The target is a thioredoxin family protein from Eubacteriales: MKNLFEKGLSFRSFMLNVDDENKNKFMKYYIPMEIDPEIKNKITSIKEELNILGVVEPWCPDCHINLSLLEKMISYNDYITLKLVTRDDVKDELDEYKVDGKIKVPTFIVMDKDFNIKGAFIEKIDMVKNADIETLEGSKINMKYKAGKLVNETAEELLKIMIGA

The starting binder is an 84-residue minibinder: SDLEEANLIERNVNKFTAEQKIAFIHRLLVLMERNATTPYGRSILAQVLRLLRKKFGGLDFKGATIDELKDLLEATVYALQAKL

This is the structural model for those sequences.
Amino acid sequence: MKNLFEKGLSFRSFMLNVDDENKNKFMKYYIPMEIDPEIKNKITSIKEELNILGVVEPWCPDCHINLSLLEKMISYNDYITLKLVTRDDVKDELDEYKVDGKIKVPTFIVMDKDFNIKGAFIEKIDMVKNADIETLEGSKINMKYKAGKLVNETAEELLKIMIGA
Amino acid sequence: SDLEEANLIERNVNKFTAEQKIAFIHRLLVLMERNATTPYGRSILAQVLRLLRKKFGGLDFKGATIDELKDLLEATVYALQAKL
């Protein structure tokens, strides 16, 4: 895990290689995104080094939302380091995260200072995964997610992995 | 702007009568069609239209409760916001 992590790009370096259209989609979510003060306080209270490997793709709508959120969350705490790789970068690795030969994007693997896996966030929160888009309630949840209006619910799930509850 | 209009509708959803909610759903559908210029935007519009046909049999919303109209109006607002 350490060697794979060290080959990853910082968010800034990753974004240098993203085309303008997709860069704009990341910024569409990132700029207006607000994290609840209670969640922000819990992030700033983390004093243990965390290493997060993100498997992402610049064209992925779920990455536009959830990678932007993760970057904003970790911007409050210097103990947390994020590195990014694509599916091609890890095609021969991370077999335990593959579904039908592919890793779902985004996948955020949260590790401690020694690169022991604490947990992983896969694609999007269960509320959205389990939403039945054939119902009005499920469609409303799905559209609320796509509008960037479920960021604090997603932040709660990411925070639980970081803290190790 | 279309985004500003959607945001205004969202803030006032609870104040609208059933008839006003229906009118705003129709208005938002017009805005979504105008903005359905990409594959992503077209897929969002298609999802909303499919829901409408399955749940209500069309665009007249006959038999819809006030709560269903609220949920539909909110889903349509979110769909437009996701596009923009």

All structures and binding changes here are computed predictions, not measurements.

## Round 1: L72R

The starting design is our template, the best binder so far. Its L72, on helix 4, rests against the target's L136. Would L72R hurt the binder's grip?

Yes, predicted binding weakens greatly, and no reliable pose emerges. A charged side chain probably makes a poor neighbour for the target's nonpolar leucine.

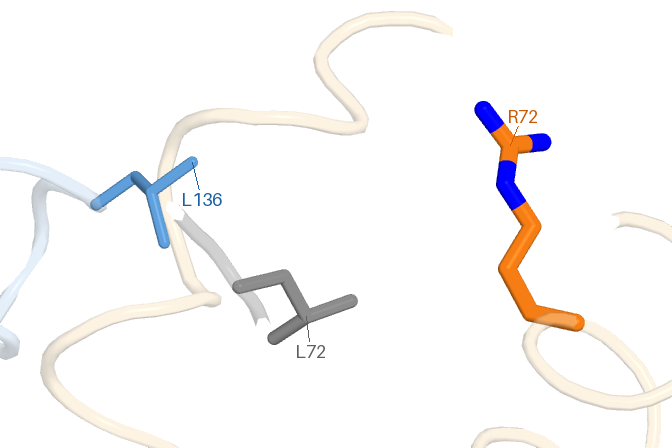
L72R is laid onto the template's pose beside target L136, with the old side chain gray, the new one orange and the target's residues blue. Dashes in these pictures mark polar contacts in a single prediction; the text counts only contacts that most of the models share.

## Round 2: Y78Q

Further along helix 4, Y78 lies across the target's K140, M143, K144, A147 and K149. Should Y78Q count as a gain in binding?

No, it is predicted to lose heavily, and the binder cannot be placed with confidence. Glutamine presumably cannot replace the ring's broad packing surface.

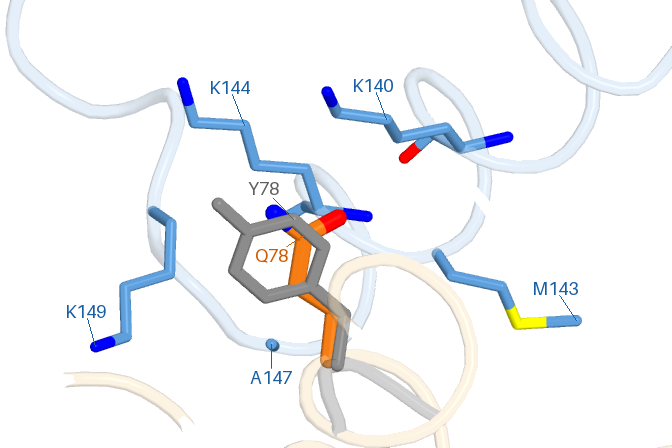
Y78Q is overlaid on the template's pose with target K140, M143, K144, A147 and K149.

## Round 3: Q47M

On helix 3, Q47 touches the target's M143. Is the Q47M version a better binder than the template?

No, it is modelled as poorer, with an uncertain pose. Methionine has a similar length, so the loss suggests that glutamine's polar tip matters.

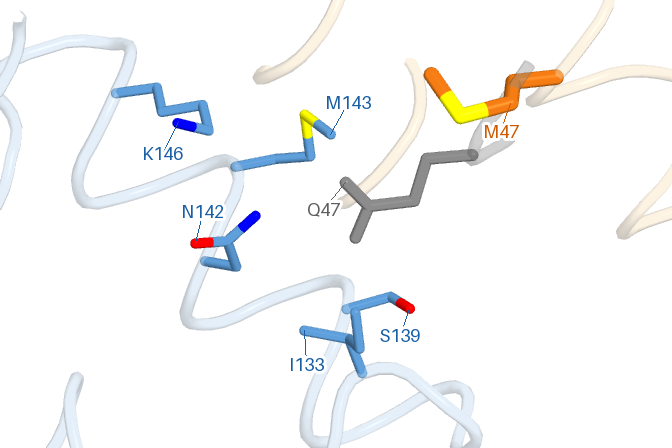
Q47M is shown with target I133, S139, N142, M143 and K146.

## Round 4: L51V/A75M

L51 on helix 3 meets the target's T135 and L136, while A75 on helix 4 touches its K140. Does L51V/A75M give the target a stronger partner?

Yes, a far stronger one in the prediction, and this becomes the template. M75 reaches the target's L136, S139, K140 and M143, V51 keeps the L136 contact, and binder Q47 gains a hydrogen bond to S139. Methionine plausibly fills space that alanine leaves empty, though we cannot divide the credit between the substitutions.

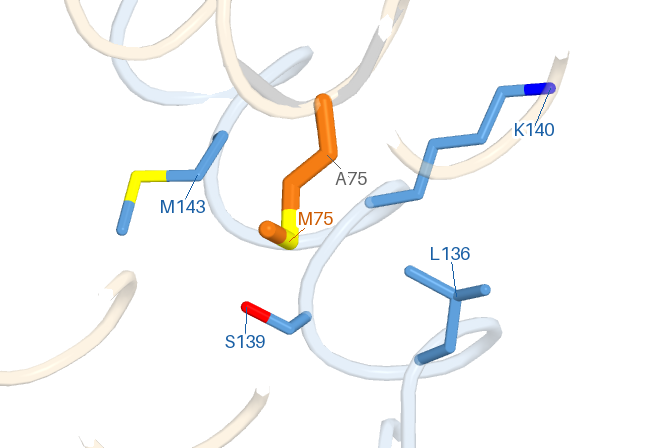
A75M appears among target L136, S139, K140 and M143.

## Round 5: L72A

In the new template, L72 still leans on the target's L136. Is the effect of L72A on affinity positive, negative or null?

The computed effect is strongly negative, with no dependable pose. Since alanine and arginine both fare badly, this position seems to need nonpolar bulk.

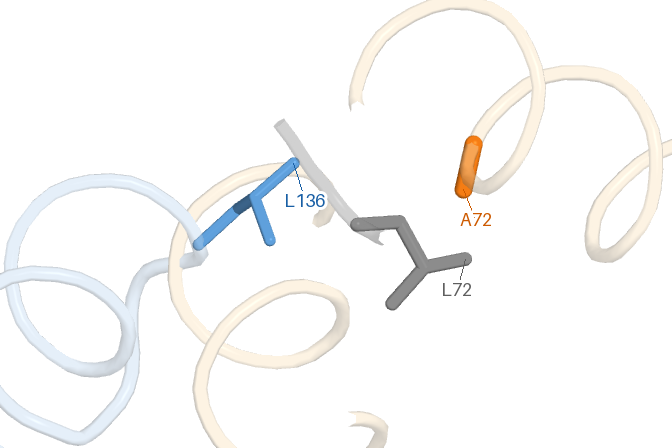
L72A is laid onto the template's pose next to target L136.

## Round 6: Y78I

The binder's Y78 still covers the target's M143, A147 and nearby lysines. What does Y78I do to affinity?

It sharply lowers predicted affinity and leaves the binding arrangement unresolved. Being hydrophobic is apparently not enough: a flat ring may lie along the lysines' carbon chains as neither isoleucine nor glutamine can.

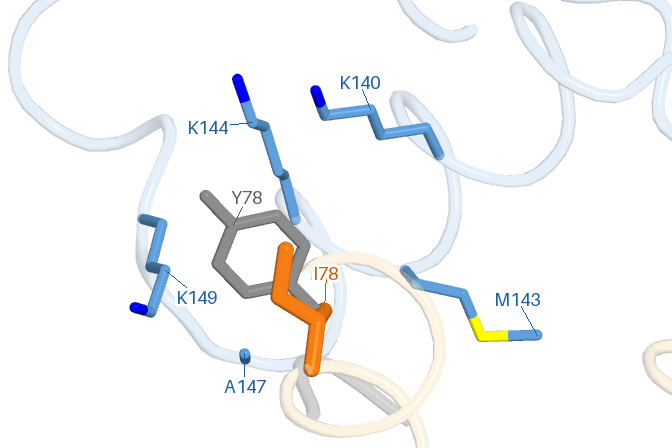
Y78I is shown with target K140, M143, K144, A147 and K149.

## Round 7: A79I

The small A79 on helix 4 sits against the target's M143. Would A79I hurt the binder's grip?

Yes, binding is expected to weaken. I79 still touches M143, but helix 3 shifts its contacts with the target: Q47 leaves M143, V51 trades L136 for E134 and T135, and K54 loses its salt bridge to E134. The branched side chain may be crowding the interface.

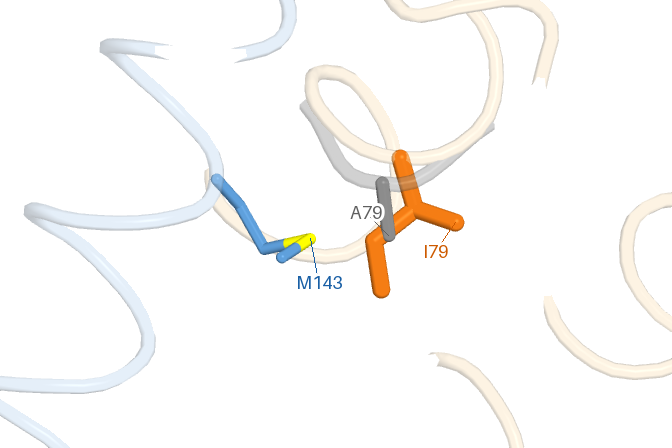
A79I appears beside target M143.

## Round 8: M75D

M75 on helix 4 nestles among the target's L136, S139, K140 and M143. Should M75D be considered a gain-of-binding variant?

No, the predicted loss is large, and no convincing complex forms. Despite the nearby lysine, aspartate likely gives up packing and puts a charge between nonpolar side chains.

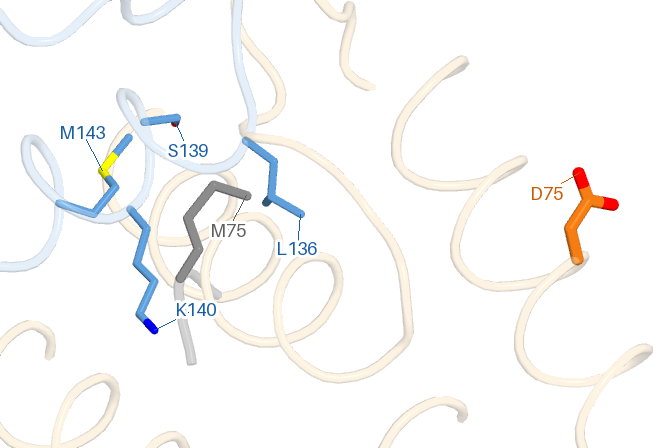
M75D is overlaid on the template's pose with target L136, S139, K140 and M143.

## Round 9: V51Q

V51 on helix 3 makes a nonpolar contact with the target's L136. Is the V51Q version a better binder?

No, it is computed to be far poorer. Yet Q51 hydrogen-bonds to the target's S139 and the backbone of its I133 and L136, and binder K54 gains a bond to the backbone of target E134. These contacts do not explain the loss, though burying an amide may cost more than its new bonds repay.

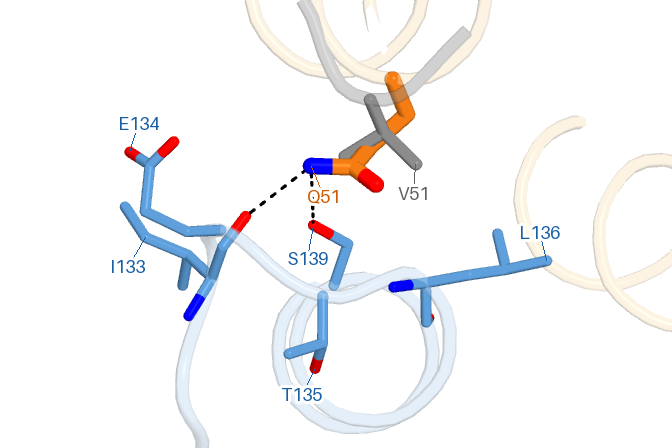
V51Q is shown with target I133, E134, T135, L136 and S139.

## Round 10: K54E/A79G

K54 on helix 3 forms a salt bridge with the target's E134, and A79 on helix 4 meets its M143. Does K54E/A79G make a stronger partner?

No, a much weaker one is predicted, without a trustworthy pose. Glutamate could repel E134, while glycine removes a packing methyl group and could loosen the helix. Either or both may be responsible.

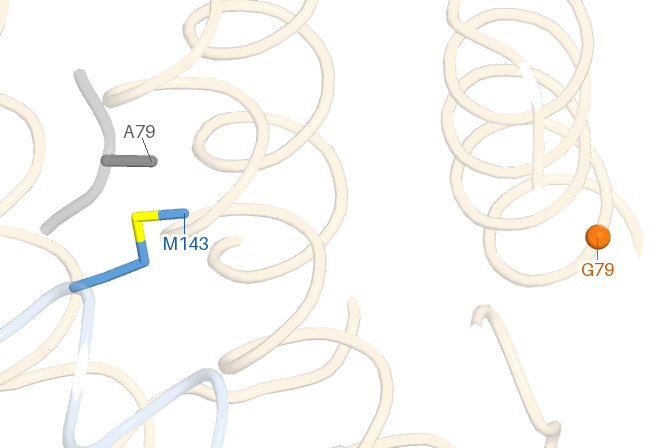
A79G is laid onto the template's pose near target M143.

## Round 11: Y40F/L84N

Y40 on helix 3 contacts the target's P61, and L84, at the binder's tail, grazes its K28. Is the effect of Y40F/L84N positive, negative or null?

It is strongly negative for modelled affinity. F40 moves onto the target's M143, K146 and A147, while N84 stays marginal. Helix 3 picks up other contacts, but binder E10 loses its salt bridge to target K149, and binder M75 and Y78 part from target L136 and K140 respectively. That rearrangement may be the cost, though neither substitution is tested alone.

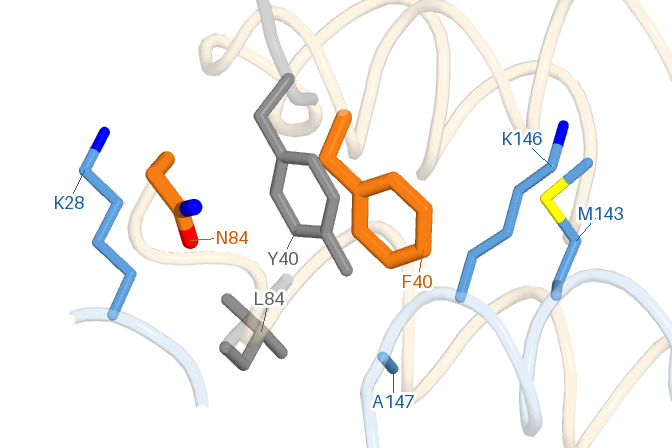
Y40F/L84N is shown with target K28, M143, K146 and A147, the old binder laid onto the new pose.

## Round 12: K83I

At the end of helix 4, K83 only brushes the target's K28. What does K83I do to affinity?

It raises predicted affinity, and the substitution joins the template. I83 itself still hardly meets K28, but binder Q81 gains a backbone hydrogen bond to that lysine, while binder A82 loses contact with target A147. Removing a positive charge may let the helix end settle nearer K28.

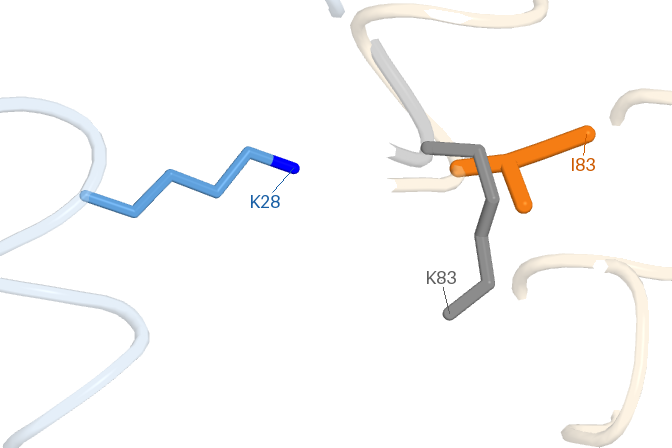
K83I appears with target K28.

## Round 13: A82I

Next door, A82 touches the target's K146 and hydrogen-bonds through its backbone to target K28. Would A82I hurt the grip?

Yes, modelled binding weakens. I82 adds contacts with the target's M143 and A147, but the binder's Y40, I44 and Q81 lose their links to target P61, K146 and K28 respectively. As at position 79, extra bulk seems to displace neighbours.

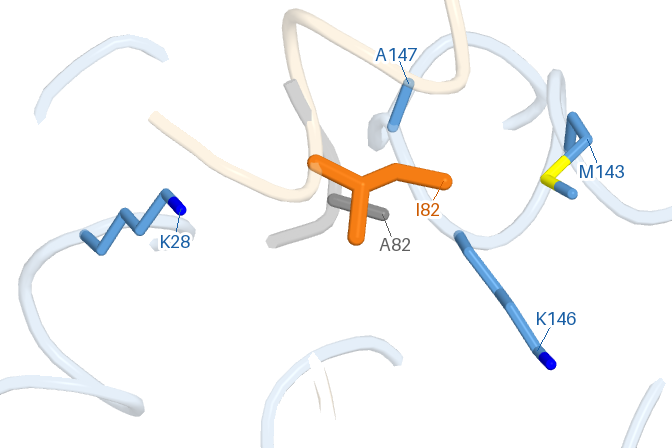
A82I is shown among target K28, M143, K146 and A147.

## Round 14: I44F/L84D

I44 on helix 3 lies against the target's M143 and K146, while the binder's L84 skims target K28. Should I44F/L84D count as a gain?

No, it is predicted to lose binding. F44 keeps the same partners, D84 forms a salt bridge with K28, and binder A82 regains target A147, but binder Q81 loses its bond to K28. The aspartate may draw that lysine away, or the ring may fit less well; the pair does not tell us which.

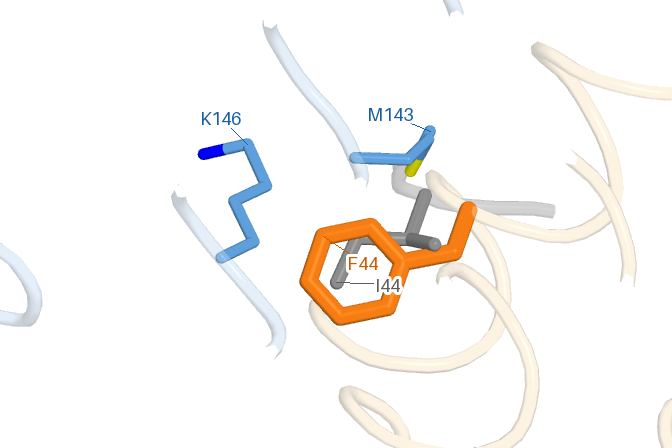
I44F appears beside target M143 and K146.

## Round 15: E74Y

E74 on helix 4 lies along the target's K140 and pairs with its charge. Is the E74Y version a better binder?

No, it is expected to be far poorer. The binder adopts a different pose, with Y74 against the target's S75. The lost salt bridge probably helps set the template's orientation.

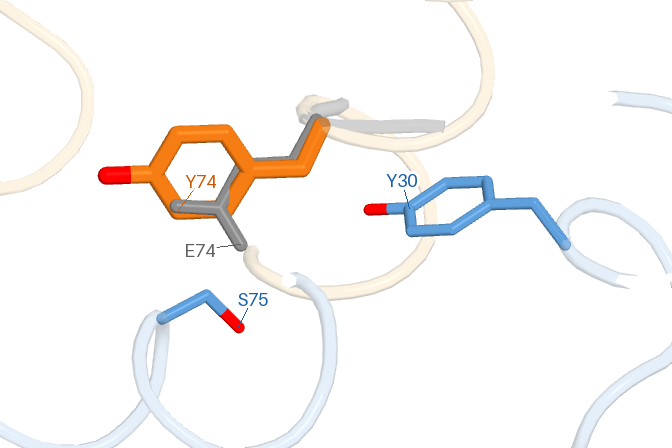
E74Y is shown with target Y30 and S75, the old binder laid onto the new pose.

## Round 16: F56H/L72E

F56 on helix 3 just reaches the target's L136, against which binder L72 packs. Does F56H/L72E give the target a stronger partner?

No, the prediction is a far weaker one, with no clear placement. Losing leucine could suffice, judging by the other substitutions at position 72, but histidine's share is unknown.

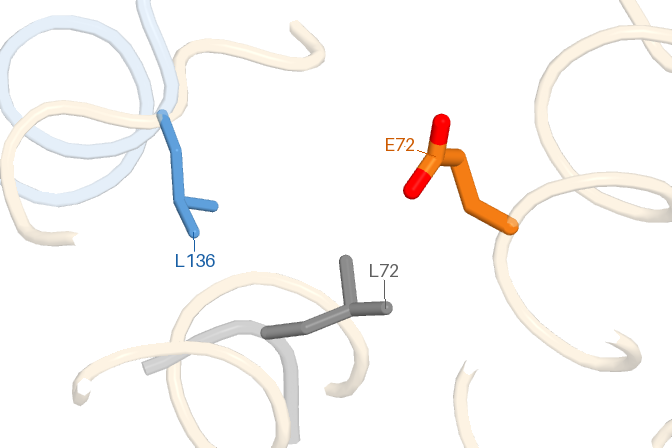
L72E is overlaid on the template's pose beside target L136.

## The resulting design

The best design carries L51V/A75M/K83I and has a confidently modelled interface, with far better predicted binding than the start: SDLEEANLIERNVNKFTAEQKIAFIHRLLVLMERNATTPYGRSILAQVLRVLRKKFGGLDFKGATIDELKDLLEMTVYALQAIL

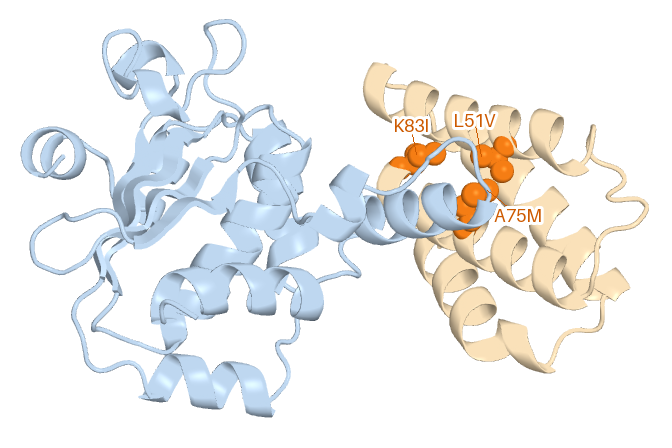
The whole complex has the target in pale blue and the binder in pale orange, with side chains that differ from the start as orange spheres.

So what does this target want? The predictions favor nonpolar packing from binder helices 3 and 4 around its L136 and M143: leucine at 72, tyrosine's ring at 78, and methionine at 75 together with valine at 51. Alongside, they favor small alanines at 79 and 82, a polar glutamine at 47, and isoleucine over lysine at 83, near the target's K28. An acidic residue at 74 suits the target's K140. The best design also keeps salt bridges from its K54 and E10 to the target's E134 and K149, though neither is tested alone.

The predictions argue against charged or polar side chains at binder positions 51, 72 and 75, against shrinking 72 or 78, and against adding bulk at 79 or 82, even when the substitution brings new contacts.